Researcher: The target is a DUF3301 domain-containing protein from Aeromonadales: MTELLGLLALALLGAGLWQLRRQSEFANRWLVHYCRRQQLQLLSVYRYRFCRRQGRWLAHFRFEFSHDGLQHNEGDLWLSGLRVVEVSVPVLREPPSPML

The starting design is an 83-residue minibinder: DSEEEKQRGIFIIMAAIPTLELAREYLERNGIKDEELIREIEELLRRLYRELDRYDEEGDGMERVLSLIGEVAEIVIKILANQ

Folding the sequences together gives this model.
């Protein structure tokens, strides 16, 4: 009776949680490629929170990376399902620029 | 603290949304229109997002979310029984 509907609801939640795990794996793969293209060393990726951004709900991931092997920096990645909406990295430390 | 519990509740609600999106994609992929069923799925998606906004602002309402998850289960059963 209601127990059968409860079990089915749990199975559907389990399927949903599995999809969220796929999203985390997608985020990790995407960031590996992103960091490779930017000549950064990706150190870690994790789901930080879900947030409402620009009128929609997004999954907010944070990642740690190294630009020069000495400094650890943190960036942000926002996903909608399996699509990247935005990636943000802090301003990287510049090499000494020609100035004055 | 209560922020951690709130994020856990948001996580549960966010888990239900992909299930409905999969159901809608299944109907679209098969090309058979059941306009009434597609409308029901879209309405449930709208209600889930509305409850997500309310849960984020008020920090309660998990029983309403669980009721919506039950409605999702009913929709999936209808899909499987029909085709």
């Amino acid at each position: 009776m209601t127990e059968l509907l409860g079990l089915l609801a749990l199975a559907l939640l389990g399927a949903g949680l599995w999809q969220l795990r796929r999203q985390s794996e997608f985020a990790n793969r995407w960031l590996v490629h992103y960091c490779r293209r930017q000549q950064l060393q990706l150190l870690s990726v994790y789901r930080y929170r879900f947030c409402r951004r620009q009128g929609r709900w997004l999954a907010h991931f944070r990642f740690e990376f190294s630009h020069d092997g000495l400094q650890h920096n943190e960036g942000d990645l926002w996903l909608s399902g399996l699509r990247v909406v935005e990636v943000s990295v802090p301003v990287l430390r510049e090499p000494p620029s020609p100035m004055l | 603290d209560s922020e951690e519990e709130k994020q856990r509740g948001i996580f549960i609600i966010m888990a239900a949304i992909p299930t409905l999106e999969l159901a809608r994609e299944y109907l679209e992929r098969n090309g058979i229109k059941d306009e009434e069923l597609i409308r029901e799925i879209e309405e449930l998606l709208r209600r889930l997002y509305r409850e997500l906004d309310r849960y984020d602002e008020e920090g309660d309402g998990m029983e309403r979310v669980l009721s919506l998850i039950g409605e999702v289960a009913e929709i999936v059963i209808k899909i499987l029984a029909n085709q």

Where do they meet?

Modeller: The binder's three helices cover a largely greasy helical stretch of the target, including Leu8, Leu12, Gly16 and Leu20, and strands carrying Arg49, Phe50, Arg52 and Trp57. All structures and binding effects here are computed, not measured.

Researcher: The first round is F11V. The binder's Phe11, in helix 1, rests against the target's Leu17, Leu20 and Phe50. What happens?

Modeller: Predicted binding is essentially unchanged, so the starting design remains the running best. Valine reaches only Phe50, but new helix 3 contacts with the target's Leu5 and Leu8 may compensate.

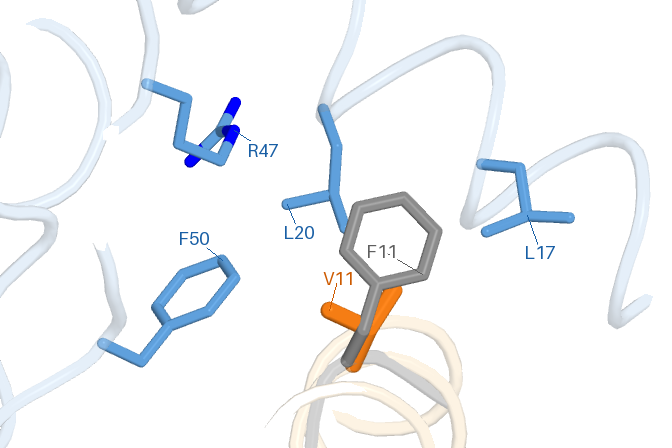
F11V near the target's Leu17, Leu20 and Phe50, with the old side chain gray, the new one orange and target residues blue. These views use one predicted model apiece and draw its polar contacts as dashes; only those that persist from model to model count as bonds in the text.

Researcher: What about A15E, Y49F and L52H? Ala15 lies against the target's Gly16, while Tyr49 and Leu52, in helix 2, touch its Trp57.

Modeller: Predicted binding is reduced, and no reliable pose emerges. Burying glutamate against a greasy helix could be costly, but the changes aren't separated.

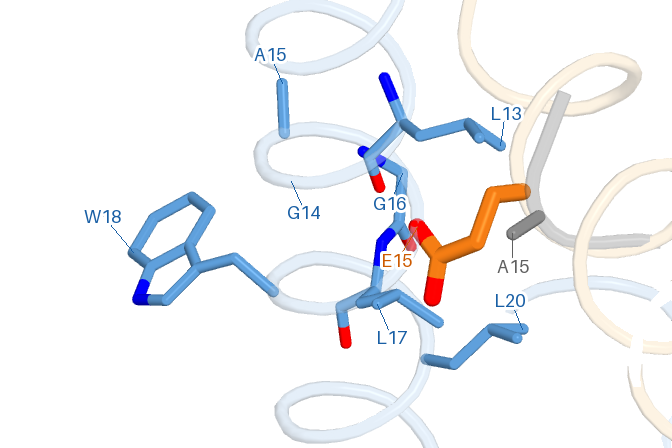
A15E, overlaid on the earlier pose, near the target's Gly16 and Leu17.

Researcher: And D53E? Asp53 forms a salt bridge with the target's Arg52 and a hydrogen bond to its Trp57.

Modeller: That is computed to be unfavorable, with the binder's placement uncertain. The charge is the same, so the extra carbon probably misaligns both interactions.

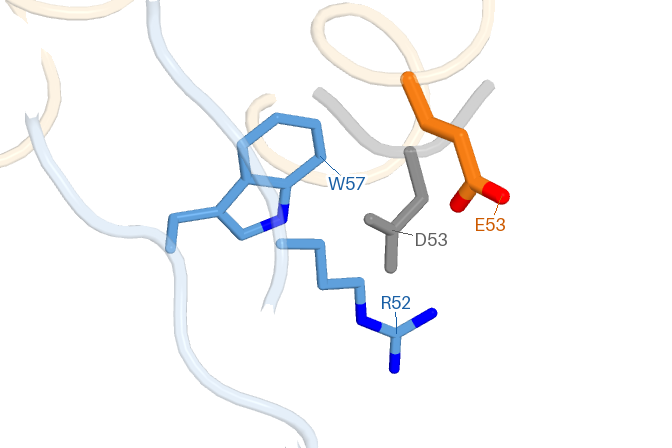
D53E beside the target's Arg52 and Trp57.

Researcher: Next come I12V, T19A and L52A. Ile12 grazes the target's Leu13, Thr19 touches its Leu12, and Leu52 its Trp57.

Modeller: Predicted binding stays about level, so they aren't kept. The smaller residues retain those contacts, and the binder's Met14 now reaches Trp57. The lost bulk seems dispensable here.

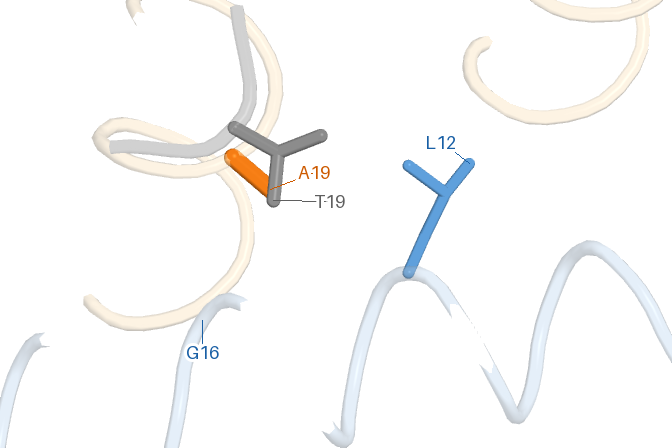
T19A near the target's Leu12 and Gly16.

Researcher: How do I10V, F11R and L52H fare? Ile10 contacts the target's Phe50 and Trp57, Phe11 its Leu17, Leu20 and Phe50, and Leu52 its Trp57.

Modeller: The variant is a poorer predicted binder, with no dependable pose. Arginine in a nonpolar patch is one suspect among three.

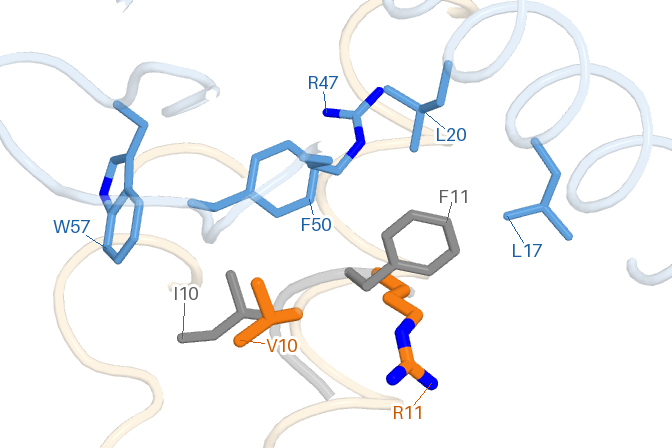
F11R and I10V, overlaid on the earlier pose, near the target's Leu20, Phe50 and Trp57.

Researcher: What does T19F do, where threonine touches the target's Leu12?

Modeller: It reduces predicted binding and leaves the pose unresolved. Alanine fitted here, so a ring may be too bulky between the helices.

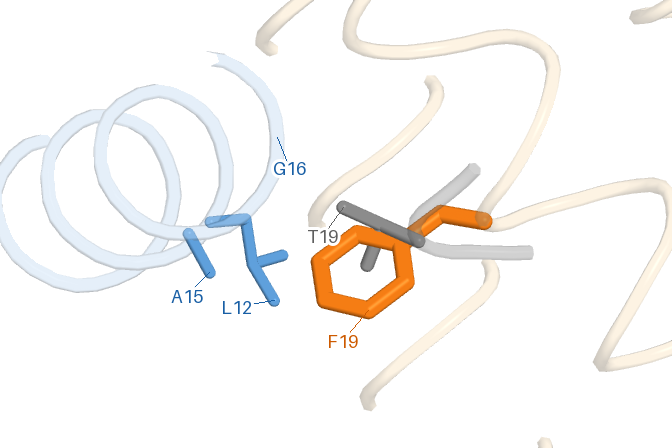
T19F beside the target's Leu12, Ala15 and Gly16.

Researcher: And A16G? The binder's Ala16 has no consistent target contact.

Modeller: It is computed to be unfavorable, without a trustworthy pose. Contacts don't explain that, though glycine may loosen helix 1.

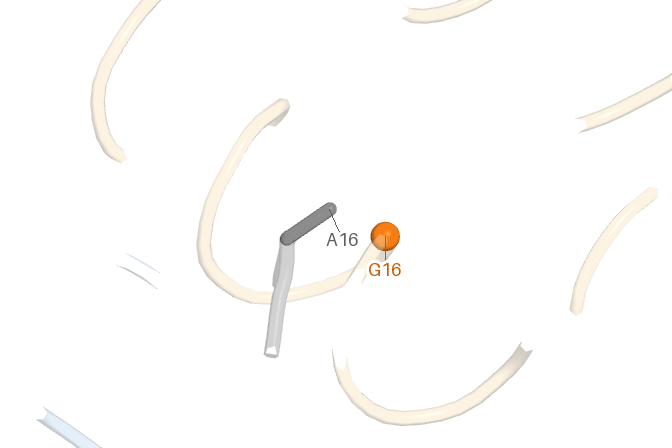
A16G, with no target residue close enough to draw.

Researcher: What about M14L? Met14 leans on the target's Phe50.

Modeller: Predicted binding is reduced, and the complex is uncertain. Leucine is hydrophobic too, so its branched shape may be the problem.

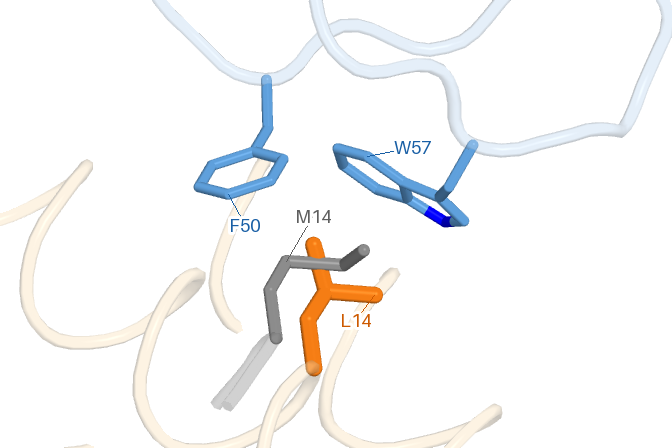
M14L beside the target's Phe50 and Trp57.

Researcher: Now take F11K, D53L and I77V. Phe11 covers the target's Leu17, Leu20 and Phe50, Asp53 bonds to its Arg52 and Trp57, and Ile77, in helix 3, touches its Leu8.

Modeller: Together they give a poorer predicted binder that finds no settled position. Lysine brings charge to a greasy patch and leucine cannot form a salt bridge; either could contribute.

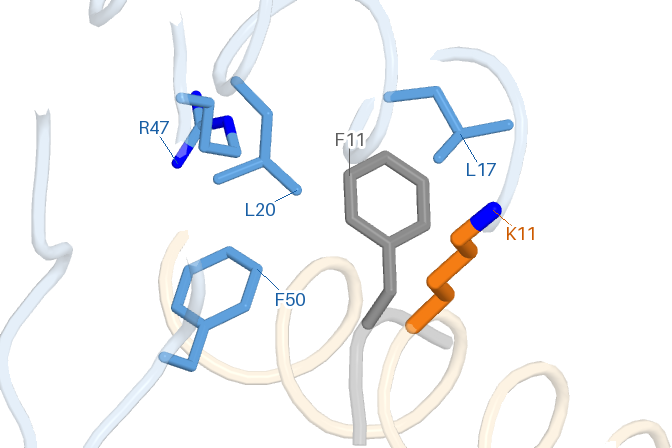
F11K, overlaid on the earlier pose, near the target's Leu17, Leu20 and Phe50.

Researcher: What of Q7F, M14L and D53E? Gln7 lies along the target's Arg49 and hydrogen-bonds to its Phe50 backbone. Met14 touches Phe50, and Asp53 holds Arg52 and Trp57.

Modeller: The set is computed to be unfavorable, with no credible pose. M14L and D53E were each unfavorable alone, so we learn little about Q7F.

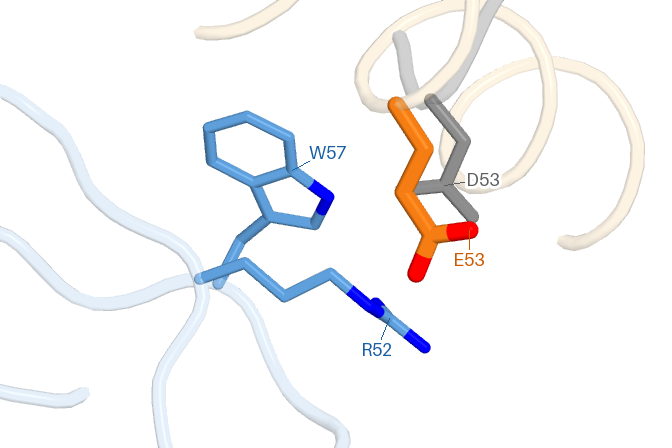
D53E, overlaid on the earlier pose, beside the target's Arg52 and Trp57.

Researcher: And Q7G alone, at that same contact with Arg49 and the Phe50 backbone?

Modeller: Predicted binding is reduced, and the placement is unclear. Glycine has no side chain to reach the strand, which probably removes an anchor.

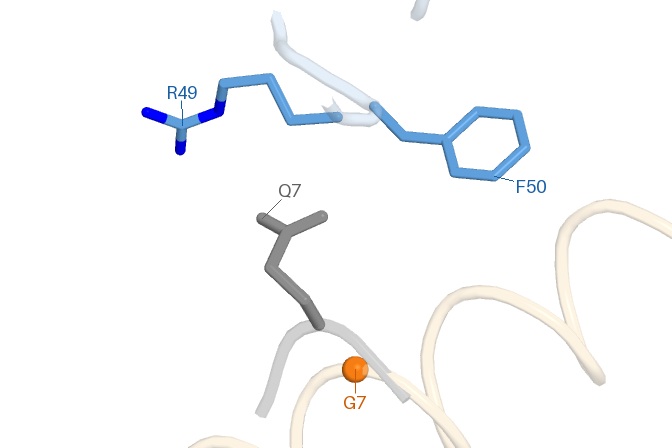
Q7G, overlaid on the earlier pose, near the target's Arg49 and Phe50.

Researcher: What about P18G? Pro18, within helix 1, presses on the target's Gln19.

Modeller: Predicted binding is greatly improved, and this becomes the running best. Gly18 only brushes the target's Gly16 and Gln19. However, the binder's Thr19 gains a hydrogen bond to the Gly16 backbone, Leu22 reaches the target's Trp18, and Glu25 forms a salt bridge with its Arg22. Removing proline's rigid ring probably lets the helices settle closer.

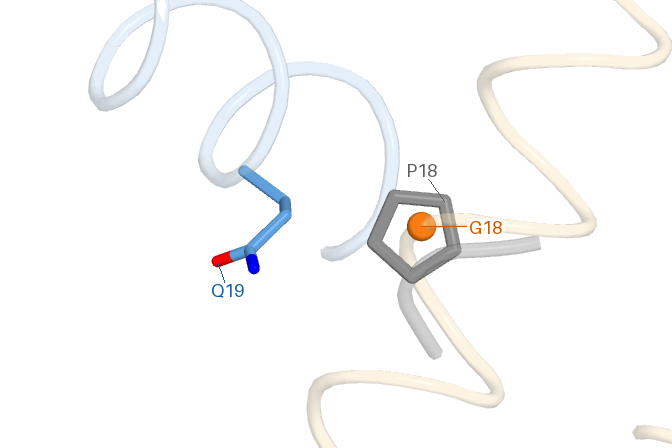
P18G beside the target's Gln19.

Researcher: On that design, what do T19A, E40A and I77L do? Thr19 hydrogen-bonds to the target's backbone at Leu12 and Gly16, Glu40 has no steady contact, and Ile77 touches Leu8.

Modeller: Predicted binding is about unchanged, so none is carried forward. Ala19 only skims the target helix, Ala40 stays clear, and Leu77 keeps Leu8. The binder's Val72 packs against Leu12, perhaps offsetting the lost bonds.

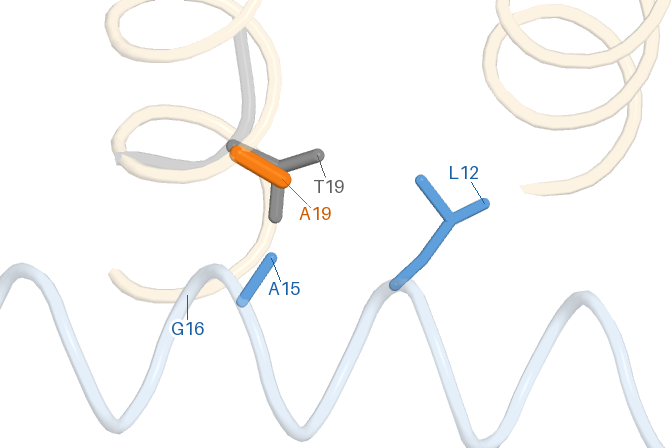
T19A near the target's Leu12, Ala15 and Gly16.

Researcher: And M14F, L52A and V72I? Met14 touches the target's Phe50, Leu52 its Trp57, and Val72 grazes its Leu12.

Modeller: This is a better predicted binder and the new running best. Phe14 spans Phe50 and Trp57, Ala52 still touches Trp57, and Ile72 has no lasting target contact. The binder's Ala15 loses Gly16. Aromatic packing could help, but this round cannot assign credit.

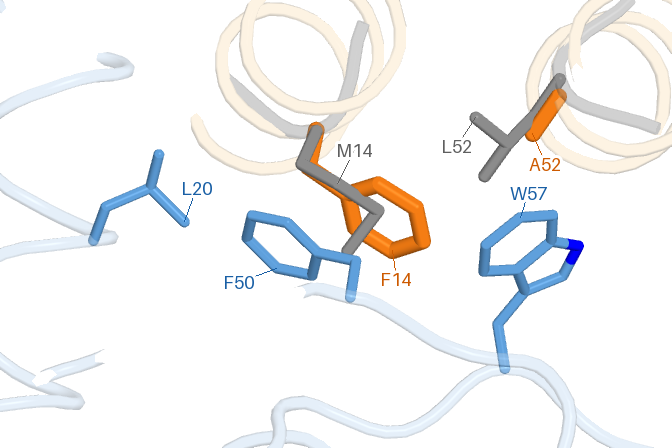
M14F and L52A near the target's Leu20, Phe50 and Trp57.

Researcher: Next are F14M, T19A and I77L. Phe14 covers the target's Phe50 and Trp57, Thr19 bonds to its backbone, and Ile77 now has no steady contact.

Modeller: Predicted binding is reduced. Met14 keeps both aromatic partners and Leu77 reaches Leu8, while Ala19 merely rests on Leu12. The missing hydrogen bonds may matter more in this design.

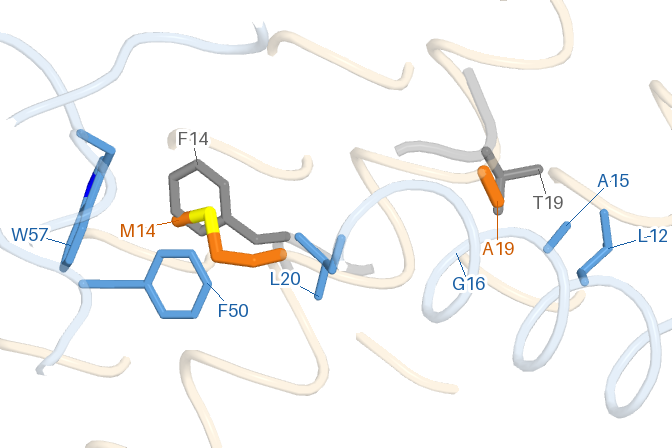
F14M and T19A near the target's Leu12, Gly16, Phe50 and Trp57.

Researcher: What about F14M, T19Y and V76L? Phe14 and Thr19 start with those same contacts, and Val76 touches the target's Leu12.

Modeller: That is computed to be strongly unfavorable. Met14 retains its partners, Tyr19 trades the backbone bonds for packing on the target's Leu12 and Ala15, and Leu76 shifts to Leu8. The binder's Leu22 loses the target's Ala15 and Gln19. Tyrosine may wedge the helices apart, echoing T19F, though it isn't isolated.

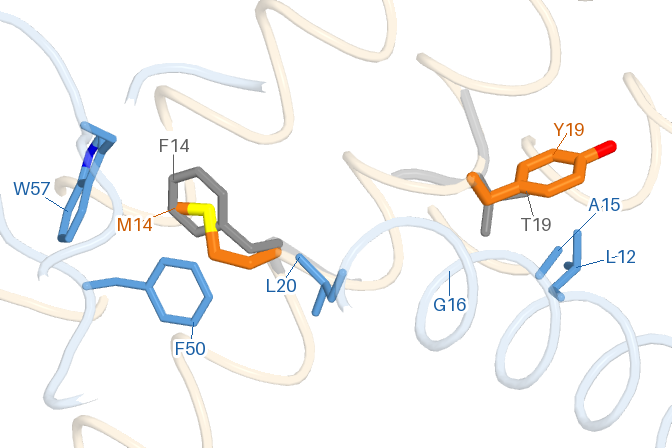
T19Y and F14M near the target's Leu12, Ala15, Phe50 and Trp57.

Researcher: And I72A, where isoleucine makes no steady target contact?

Modeller: The result is a much poorer predicted binder. Ala72 makes none either, and Ile77 regains Leu8, so contacts don't explain the drop. Ile72 may support the binder's own helix packing.

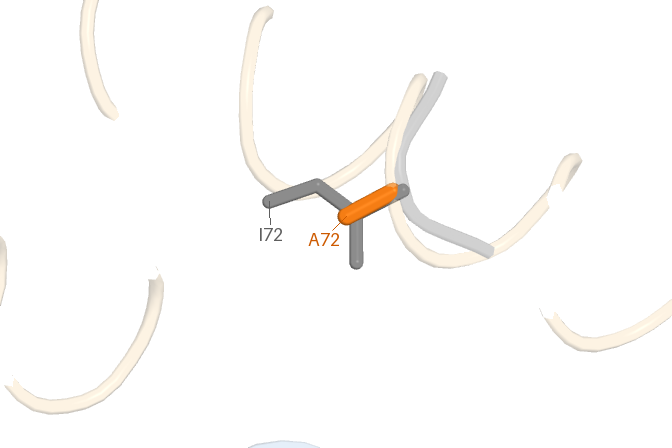
I72A, with no target residue near enough to draw.

Researcher: What does F14M do alone, where the ring meets the target's Phe50 and Trp57?

Modeller: Predicted binding is practically unchanged, and Phe14 stays. Methionine reaches both residues, and the binder's Ala15 regains Gly16. The earlier gain therefore probably owes more to V72I, L52A or both.

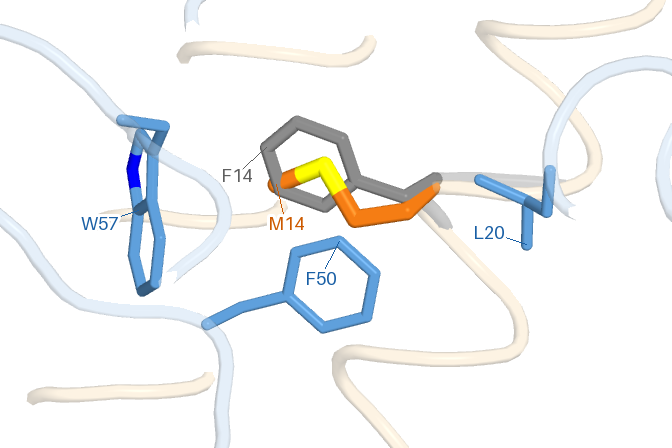
F14M near the target's Leu20, Phe50 and Trp57.

Researcher: And T19A alone, at the threonine bonded to the target's Leu12 and Gly16 backbone?

Modeller: Predicted binding is reduced. Alanine only brushes the target's Leu12, Ala15 and Gly16. Threonine's hydroxyl appears useful here, although earlier designs tolerated its loss alongside other changes.

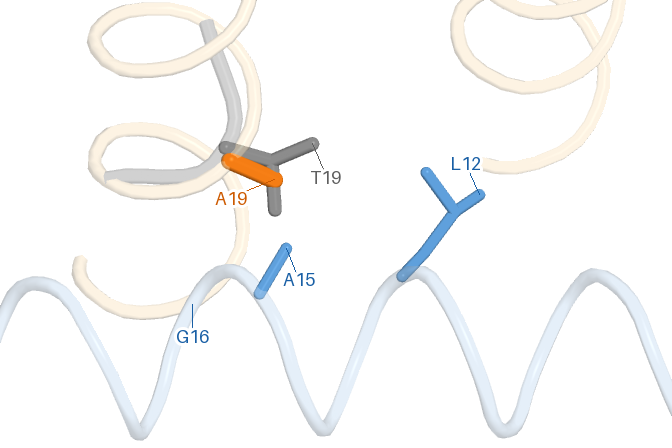
T19A beside the target's Leu12, Ala15 and Gly16.

Researcher: Which design is best overall?

Modeller: The one carrying M14F, P18G, L52A and V72I, a far better predicted binder than the start, with a confidently modelled interface: DSEEEKQRGIFIIFAAIGTLELAREYLERNGIKDEELIREIEELLRRLYREADRYDEEGDGMERVLSLIGEIAEIVIKILANQ

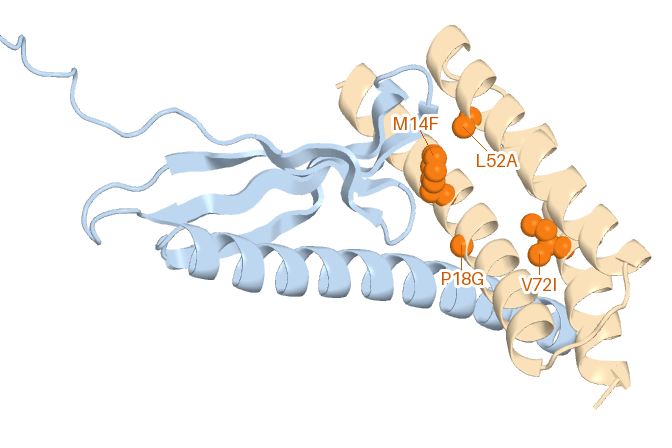
The final complex, with the target pale blue, the binder pale orange and side chains that differ from the start as orange spheres.

Researcher: So what does this target want from a binder?

Modeller: The predictions favor nonpolar cover for the target's Phe50 and Trp57, supplied by the binder's Ile10, Phe11, Tyr49, Ala52 and either phenylalanine or methionine at 14. Beside that patch, they favor Gln7 bonding to the Phe50 backbone and the short Asp53 pairing with Arg52.

Along the target helix, they favor glycine over proline at binder position 18 and a small hydrogen-bonding threonine at 19, with Leu22 packing nearby and Glu25 meeting the target's Arg22. Behind the interface, they favor keeping Ala16 and a substantial hydrophobic residue at 72.

They disfavor leucine at 14, rings at 19, glutamate at 53 and glycine at 7. Charges at 11 or 15 also look risky, though those appear only in combination with other changes.